# Tuning a nanobody against a DUF4333 domain

The target is a DUF4333 domain-containing protein from Kibdelosporangium aridum, possibly just one domain of it.

Target sequence: MRWVLPLLLLMAACSNSTDGVPTPAPETEEKVLDGRNVEDGVKRILNERYSDNAESVTCPDDQPVKVGHTFTCDVTVSGEQRKVTITVRSEENAEYEVSQPQ

Starting nanobody: QVQLQESGGGLVQPGGSLRLSCAASGSLDGLIEMGWYRQTPGNQRELVATITVGGSTNYADSLKGRFTISRENAENTVYLQMNSLKPEDTAIYYCKYKLPVNSGASVIYWGQGTQVTVSS

In silico complex, binder last:
Amino acid sequence: MRWVLPLLLLMAACSNSTDGVPTPAPETEEKVLDGRNVEDGVKRILNERYSDNAESVTCPDDQPVKVGHTFTCDVTVSGEQRKVTITVRSEENAEYEVSQPQ
Amino acid sequence: QVQLQESGGGLVQPGGSLRLSCAASGSLDGLIEMGWYRQTPGNQRELVATITVGGSTNYADSLKGRFTISRENAENTVYLQMNSLKPEDTAIYYCKYKLPVNSGASVIYWGQGTQVTVSS
């Protein structure tokens, strides 16, 4: 069970140590993509959708799982160094789209 | 779910030493990695050191030999020993714990940070 923030705006002088914390410090936790899993997934997608000569894929680790977040991976396709852009599309399943190599 | 508390920061003279500690509370099932990062105003957090659950370490190149990351085995605490401190080491130091979630993703937990100031 996740942290349940109880409702209310009763911020005035309630010194209960339980439900009186309306805002935790920012960035106490973040969901991220495992870079190695992304590399494997990108390689599979490139081979299935494009030329199937994706020889290596290098992606940054720990990219935030936020809808609309983008980042780039370096790929070698048919002996040429190219880049793909990854766009996160779903937080629930950590799904992303892979661009055509450029 | 997991909360981290850093300690051990403070003011120190150049050439001095500090030992940072990071205690974790909560469930750490499947823990992958722990680490220390630091941040100066206006800059992104930068790597200081990481240690995997298997004991493999990684350091920022410029800090190798001066800083040592360690952990107590299953004690939920990671340490950073900082020796030969320099003014450029002045920063807020954050500990990081990385745990898996389903679907090829992980969750990163950050501490609130501890200030280290190196000044004569």

The site is an acidic stretch from Thr28 to Asp34, mostly strand, with Asp61 and Asp62 on a neighbouring loop. The nanobody's CDR3 loop pairs with that stretch through backbone hydrogen bonds. Numbering is sequential along each chain, not an antibody scheme. Every structure and outcome here is computed, not measured.

## Candidate 1

Q: Suppose we change the binder's serine 103 to arginine, glycine 104 to alanine and serine 106 to phenylalanine. Is it a poorer binder?

A: No, it is predicted to be better. Arg103 gains a hydrogen bond, involving backbone, with target Asn37. Phe106 trades serine's hydrogen bond to target Asp34 for packing against Val32 and Asp34. Positions 104 and 106 keep their backbone pairing, though binder Lys98 loses its salt bridge to Asp61. The changes share the credit, and this becomes the working design.

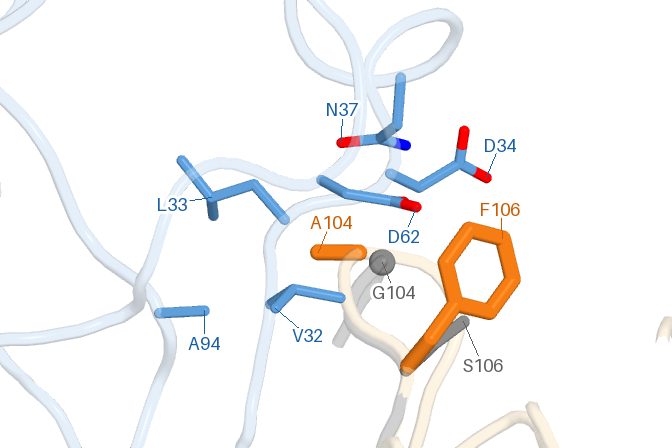
Serine 106 to phenylalanine and glycine 104 to alanine near Val32 and Asp34, with old side chains gray, new ones orange and target residues blue. Throughout, dashed lines are the polar contacts of just the one model drawn; a bond that most other predictions lack is treated as absent in the text.

## Candidate 2

Q: Does changing lysine 96 to threonine, alanine 104 to methionine and alanine 105 to serine loosen the binder's hold?

A: Yes, the predicted hold is reduced. The pose shifts: Met104 leaves target Asp34 for Asn37 and Arg44, Ser105 gives up the packing on target Lys31, and Thr96 loses lysine's faint contact with Asp62. No single change can be blamed.

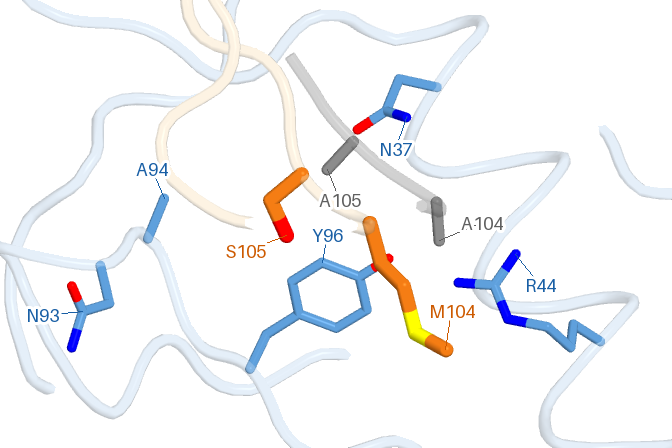
Alanine 105 to serine and alanine 104 to methionine near target Asn37 and Arg44, with the old binder overlaid on the new pose.

## Candidate 3

Q: Would changing tyrosine 109 to arginine beat the working design?

A: Probably not; it is predicted to fall short. Arginine still rests against target Glu29 and even adds a salt bridge. A flat ring may suit this spot better than a flexible, charged chain.

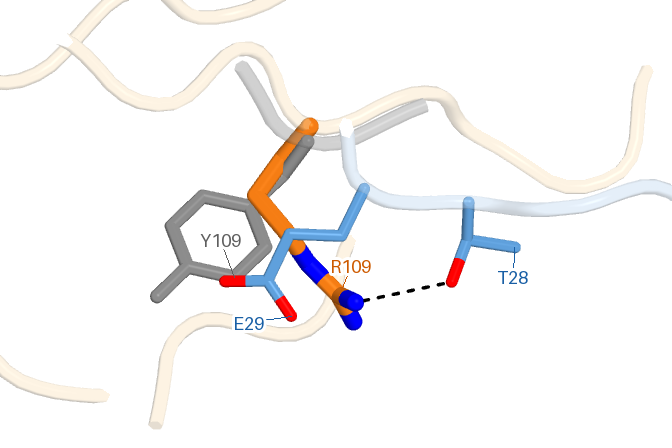
Tyrosine 109 to arginine beside target Thr28 and Glu29.

## Candidate 4

Q: Suppose alanine 105 becomes valine. Does binding suffer?

A: No, predicted binding improves. Alanine touches target Lys31, while valine also reaches Val65. Its branched, nonpolar side chain probably fills spare room, and it favors a strand shape. Val105 joins the working design.

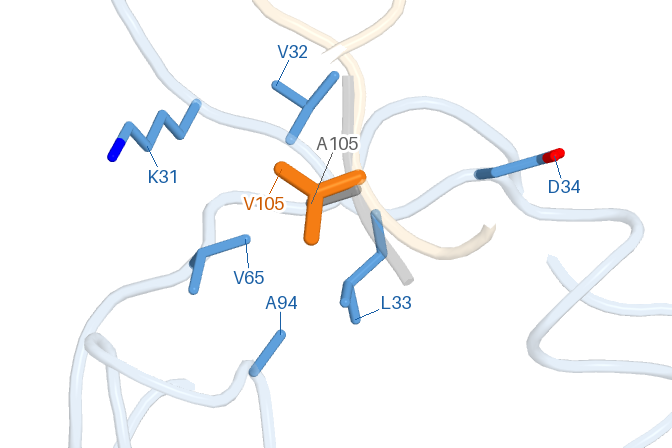
Alanine 105 to valine near target Lys31 and Val65.

## Candidate 5

Q: Is the hold reduced by changing valine 105 to asparagine, valine 107 to threonine and tyrosine 109 to tryptophan?

A: Yes, the predicted hold is far weaker. Asn105 keeps target Lys31 but loses Val65, while Thr107 and Trp109 still lie against Glu29. Making both valines polar is a plausible cause, though tryptophan may contribute.

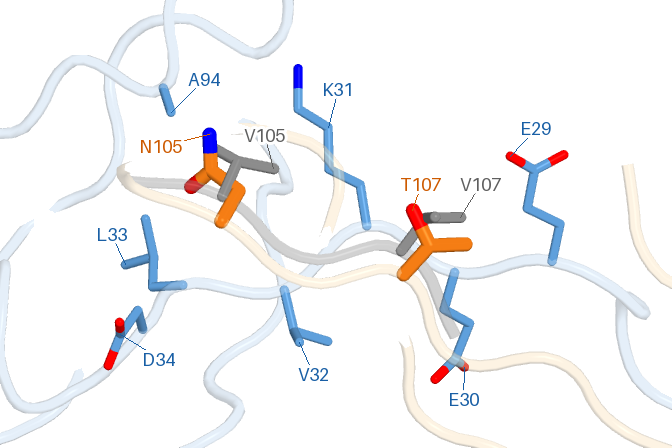
Valine 105 to asparagine and valine 107 to threonine near target Glu29 and Lys31.

## Candidate 6

Q: Would a binder with valine 107 changed to tyrosine come out ahead?

A: No, it is predicted to fall far short. The side chain moves from target Glu29 to Lys31, and binder Ala104 picks up contact with Asn37. The ring may be too bulky to sit where valine does.

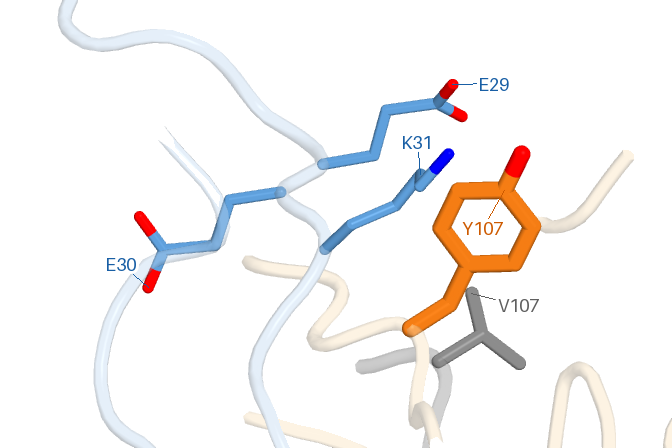
Valine 107 to tyrosine beside target Glu29, Glu30 and Lys31.

## Candidate 7

Q: Suppose valine 53, in CDR2, becomes isoleucine. Is the binder poorer?

A: No, it is predicted to be about as good. Neither residue makes steady contact with the target, so the extra carbon has little to act on. The working design keeps valine.

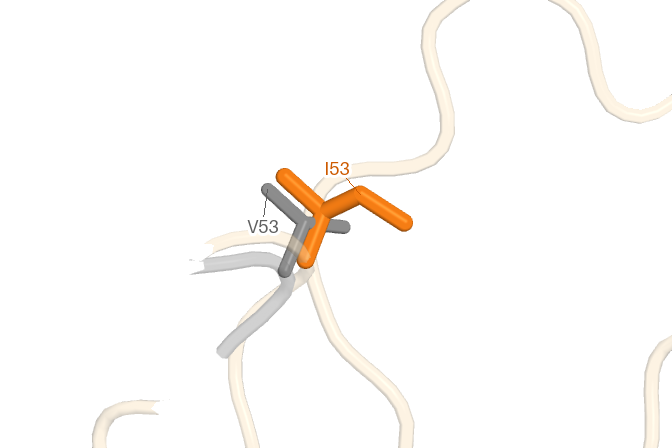
Valine 53 to isoleucine, with no target residue close enough to draw.

## Candidate 8

Q: Does changing the binder's aspartate 29, in CDR1, to serine weaken its hold?

A: No, the predicted hold is essentially unaffected. Removing a negative charge might help against an acidic site, but neither side chain engages the target. Aspartate stays.

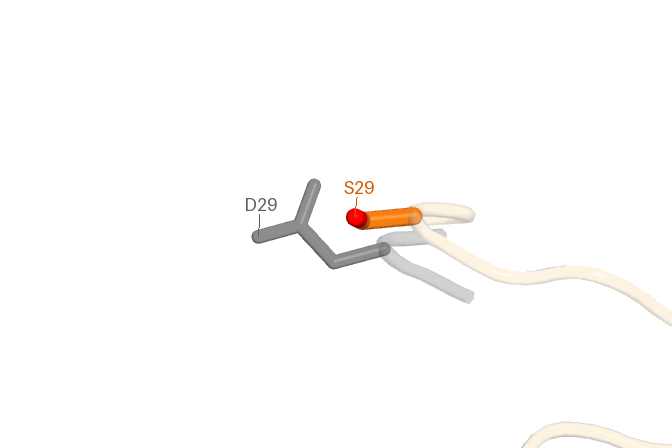
Aspartate 29 to serine, with no target residue within drawing range.

## Candidate 9

Q: Would changing tyrosine 109 to phenylalanine beat the working design?

A: Probably not; the predictions are about even. Both rings lean on target Glu29, suggesting that the hydroxyl adds little. Tyrosine stays.

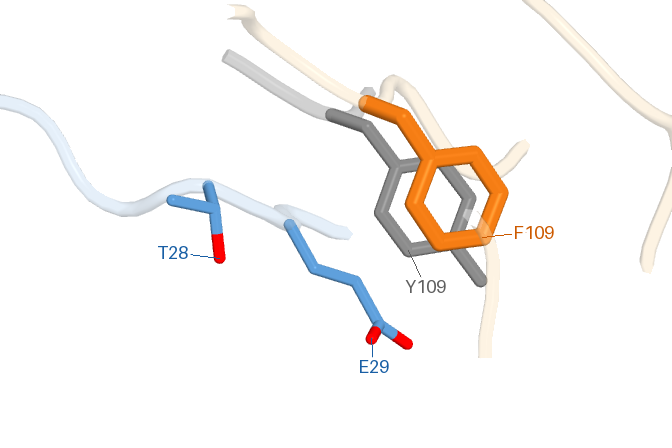
Tyrosine 109 to phenylalanine beside target Thr28 and Glu29.

## Candidate 10

Q: Suppose proline 100 becomes arginine. Is this a poorer binder?

A: No, a better one, by prediction. Proline has no lasting target contact, whereas arginine's long, positive side chain forms a salt bridge with target Asp34. That likely explains the gain, and Arg100 enters the working design.

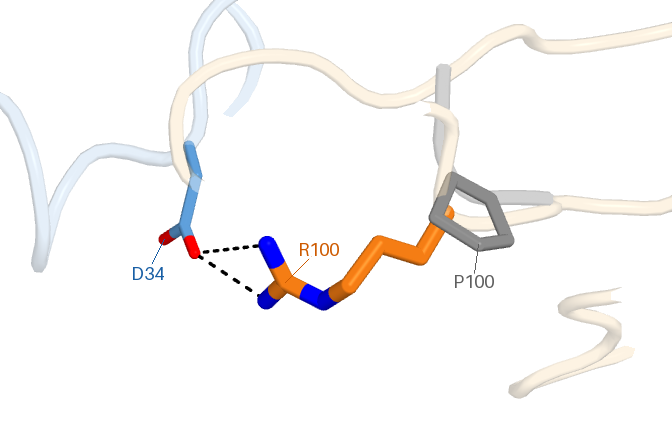
Proline 100 to arginine near target Asp34, with the old binder overlaid on the new pose.

## Candidate 11

Q: Does returning alanine 104 to glycine reduce the hold?

A: Yes, the modelled hold weakens. The backbone bond to target Asp34 survives, but binder Arg103 loses its bond to Asn37. Alanine's methyl group may steady a loop that glycine leaves too flexible.

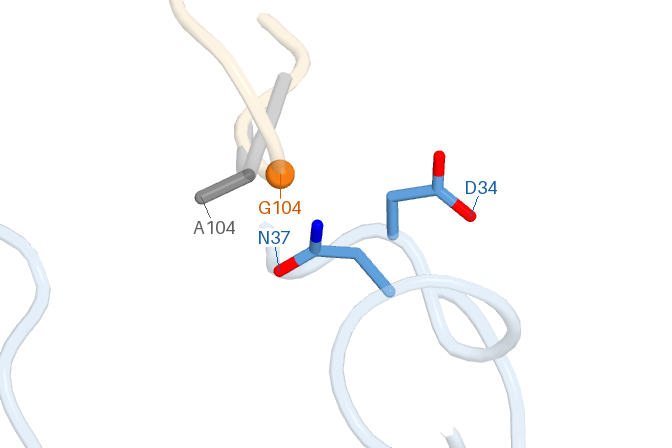
Alanine 104 to glycine near target Asp34 and Asn37.

## Candidate 12

Q: Would changing arginine 100 to leucine outdo the working design?

A: No, predicted binding is far worse. Uncharged leucine loses the salt bridge to target Asp34 and finds nothing in its place. Like the proline comparison, this suggests that the charge matters.

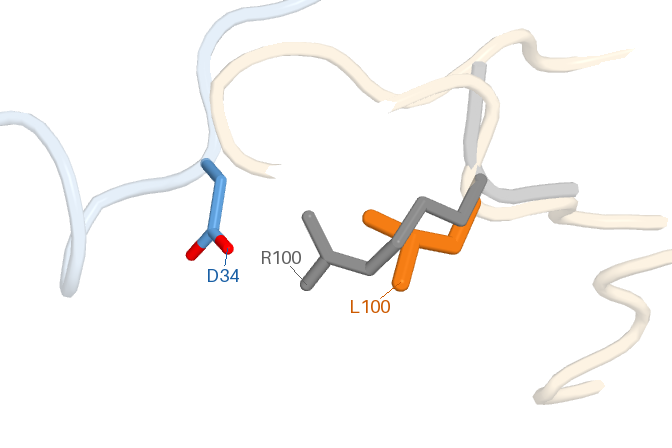
Arginine 100 to leucine near target Asp34.

## Candidate 13

Q: Suppose isoleucine 108 becomes phenylalanine. Does the binder get worse?

A: No, the prediction is about the same. The backbone bond to target Glu30 and the packing on Val32 remain, while side-chain contact shifts from Glu30 to Asp62. Binder Val107 gains contact with Lys31, and binder Lys98 loses its bridge to Asp62. These shifts may cancel out, and isoleucine stays.

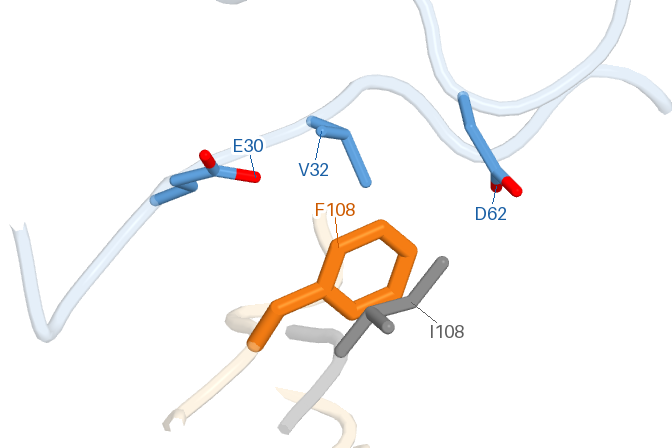
Isoleucine 108 to phenylalanine among target Glu30, Val32 and Asp62.

## Candidate 14

Q: Does changing phenylalanine 106 to aspartate loosen the hold?

A: Yes, the predicted hold is reduced. The backbone still pairs with target Val32, but the ring's packing is gone, and a negative charge sits near target Asp34, Asp61 and Asp62. Repulsion and lost packing probably outweigh binder Ile108's new contact with Asp62.

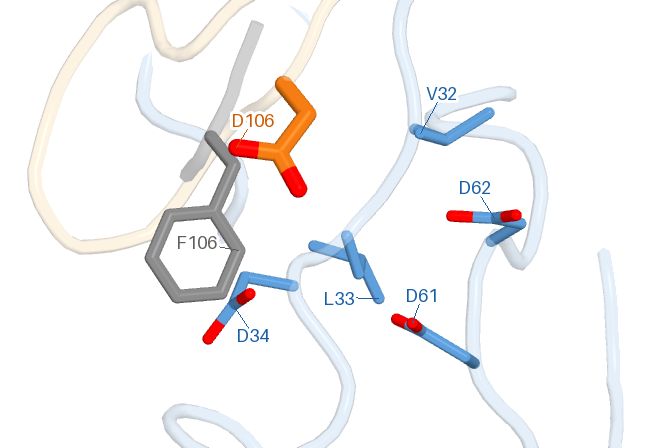
Phenylalanine 106 to aspartate near target Val32, Asp34, Asp61 and Asp62.

## Candidate 15

Q: Would changing arginine 100 to leucine, phenylalanine 106 to tyrosine and valine 107 to serine beat the working design?

A: No, it is expected to fall far behind. Tyr106 adds a hydrogen bond to target Asp34, and Ser107 bonds with Glu29 and Lys31. However, the salt bridge from position 100 disappears, as do the bonds from binder Arg103 to Asn37 and binder Trp110 to Thr28. Leu100 alone causes a large drop, so the other changes are hard to judge.

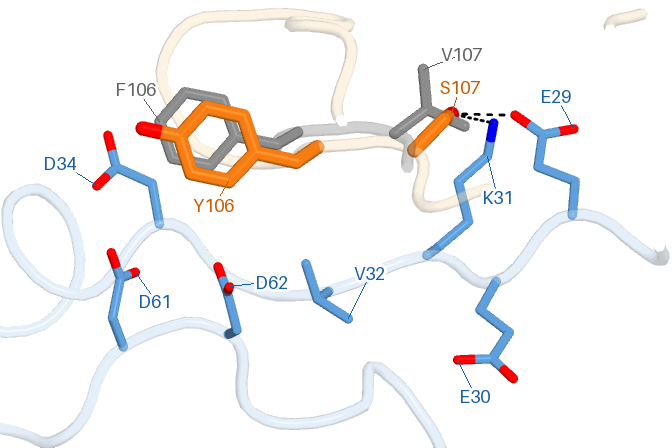
Phenylalanine 106 to tyrosine and valine 107 to serine near target Glu29, Lys31 and Asp34.

## Candidate 16

Q: Suppose we change arginine 103 to isoleucine, phenylalanine 106 to aspartate and isoleucine 108 to leucine. Is the binder poorer?

A: Yes, it is predicted to be poorer. Ile103 loses the contact with target Asn37, and the pairing slides along the target: position 106 moves from Val32 to the like-charged Asp34, and position 108 from Glu30 to Val32. Asp106 is unfavorable alone, leaving the others' roles unclear.

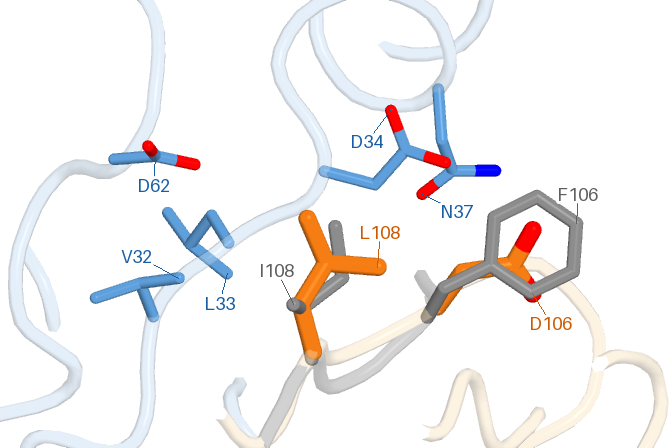
Phenylalanine 106 to aspartate and isoleucine 108 to leucine near target Val32 and Asp34, with the old binder overlaid on the new pose.

## Candidate 17

Q: Is the hold reduced by returning alanine 104 to glycine, valine 105 to alanine and phenylalanine 106 to serine?

A: Yes, the predicted hold is much weaker. Backbone pairing persists, but position 106 stops packing on target Val32 and Asp34, and binder Arg103 loses Asn37. The smaller side chains probably leave a looser, less filled interface.

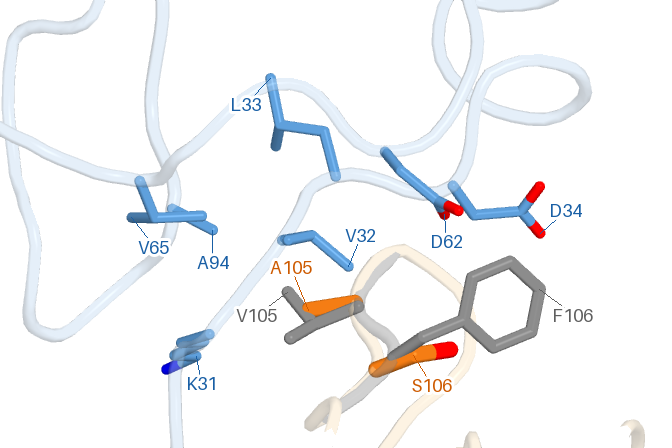
Phenylalanine 106 to serine and valine 105 to alanine near target Lys31, Val32, Asp34 and Val65.

## Candidate 18

Q: Would changing arginine 100 to lysine, phenylalanine 106 to leucine and valine 107 to alanine beat the working design?

A: Probably not; it is predicted to fall short. Lys100 keeps the bridge to target Asp34, Leu106 still covers Val32 and Asp34, and Ala107 moves from Glu29 to Lys31. Binder Val101, Ile108 and Tyr109 even gain interactions, so the contacts do not readily explain the decline.

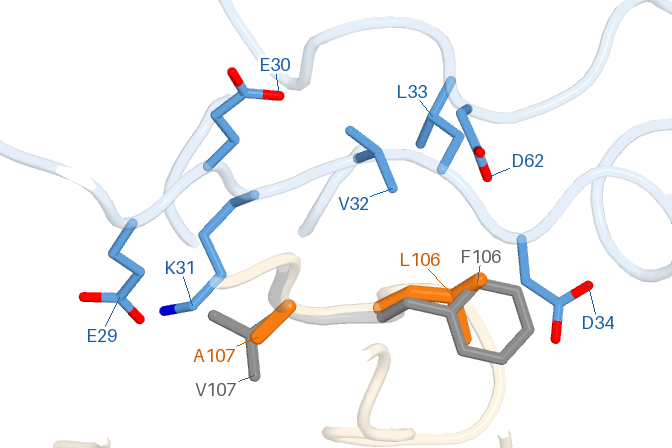
Phenylalanine 106 to leucine and valine 107 to alanine near target Glu29, Lys31, Val32 and Asp34.

## What this target wants

The best design is candidate 10, carrying Arg100, Arg103, Ala104, Val105 and Phe106. It is predicted to bind far better than the starting nanobody, with a confidently modelled interface.

Final sequence: QVQLQESGGGLVQPGGSLRLSCAASGSLDGLIEMGWYRQTPGNQRELVATITVGGSTNYADSLKGRFTISRENAENTVYLQMNSLKPEDTAIYYCKYKLRVNRAVFVIYWGQGTQVTVSS

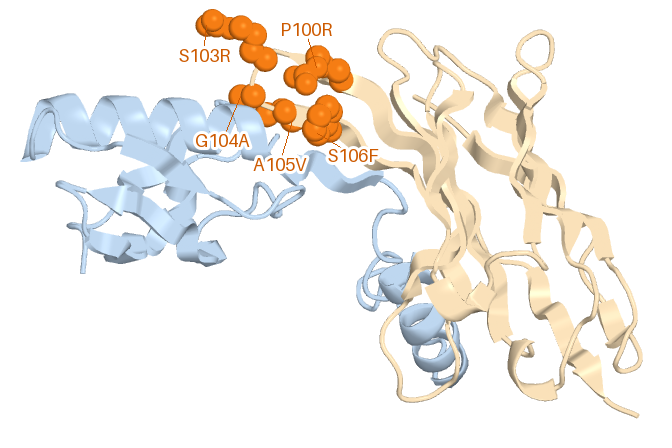
The final complex, with the target pale blue, the binder pale orange and side chains that differ from the start as orange spheres.

The predictions favor a binder whose positions 104, 106, 108 and 110 pair through the backbone with target Asp34, Val32, Glu30 and Thr28. Along that strand they favor alanine over glycine at 104, valine at 105 and 107, phenylalanine at 106, isoleucine or phenylalanine at 108, and tyrosine or phenylalanine at 109.

Positive charge is favored at binder position 100, where arginine meets target Asp34. Binder Lys96 and Lys98 bridge to the target's acidic loop and Arg103 bonds with Asn37, though none is tested alone.

The predictions argue against leucine at 100, negative charge at 106, a bulky ring at 107, arginine at 109, and shrinking positions 104 to 106 together. An added salt bridge or hydrogen bond does not by itself ensure better predicted binding.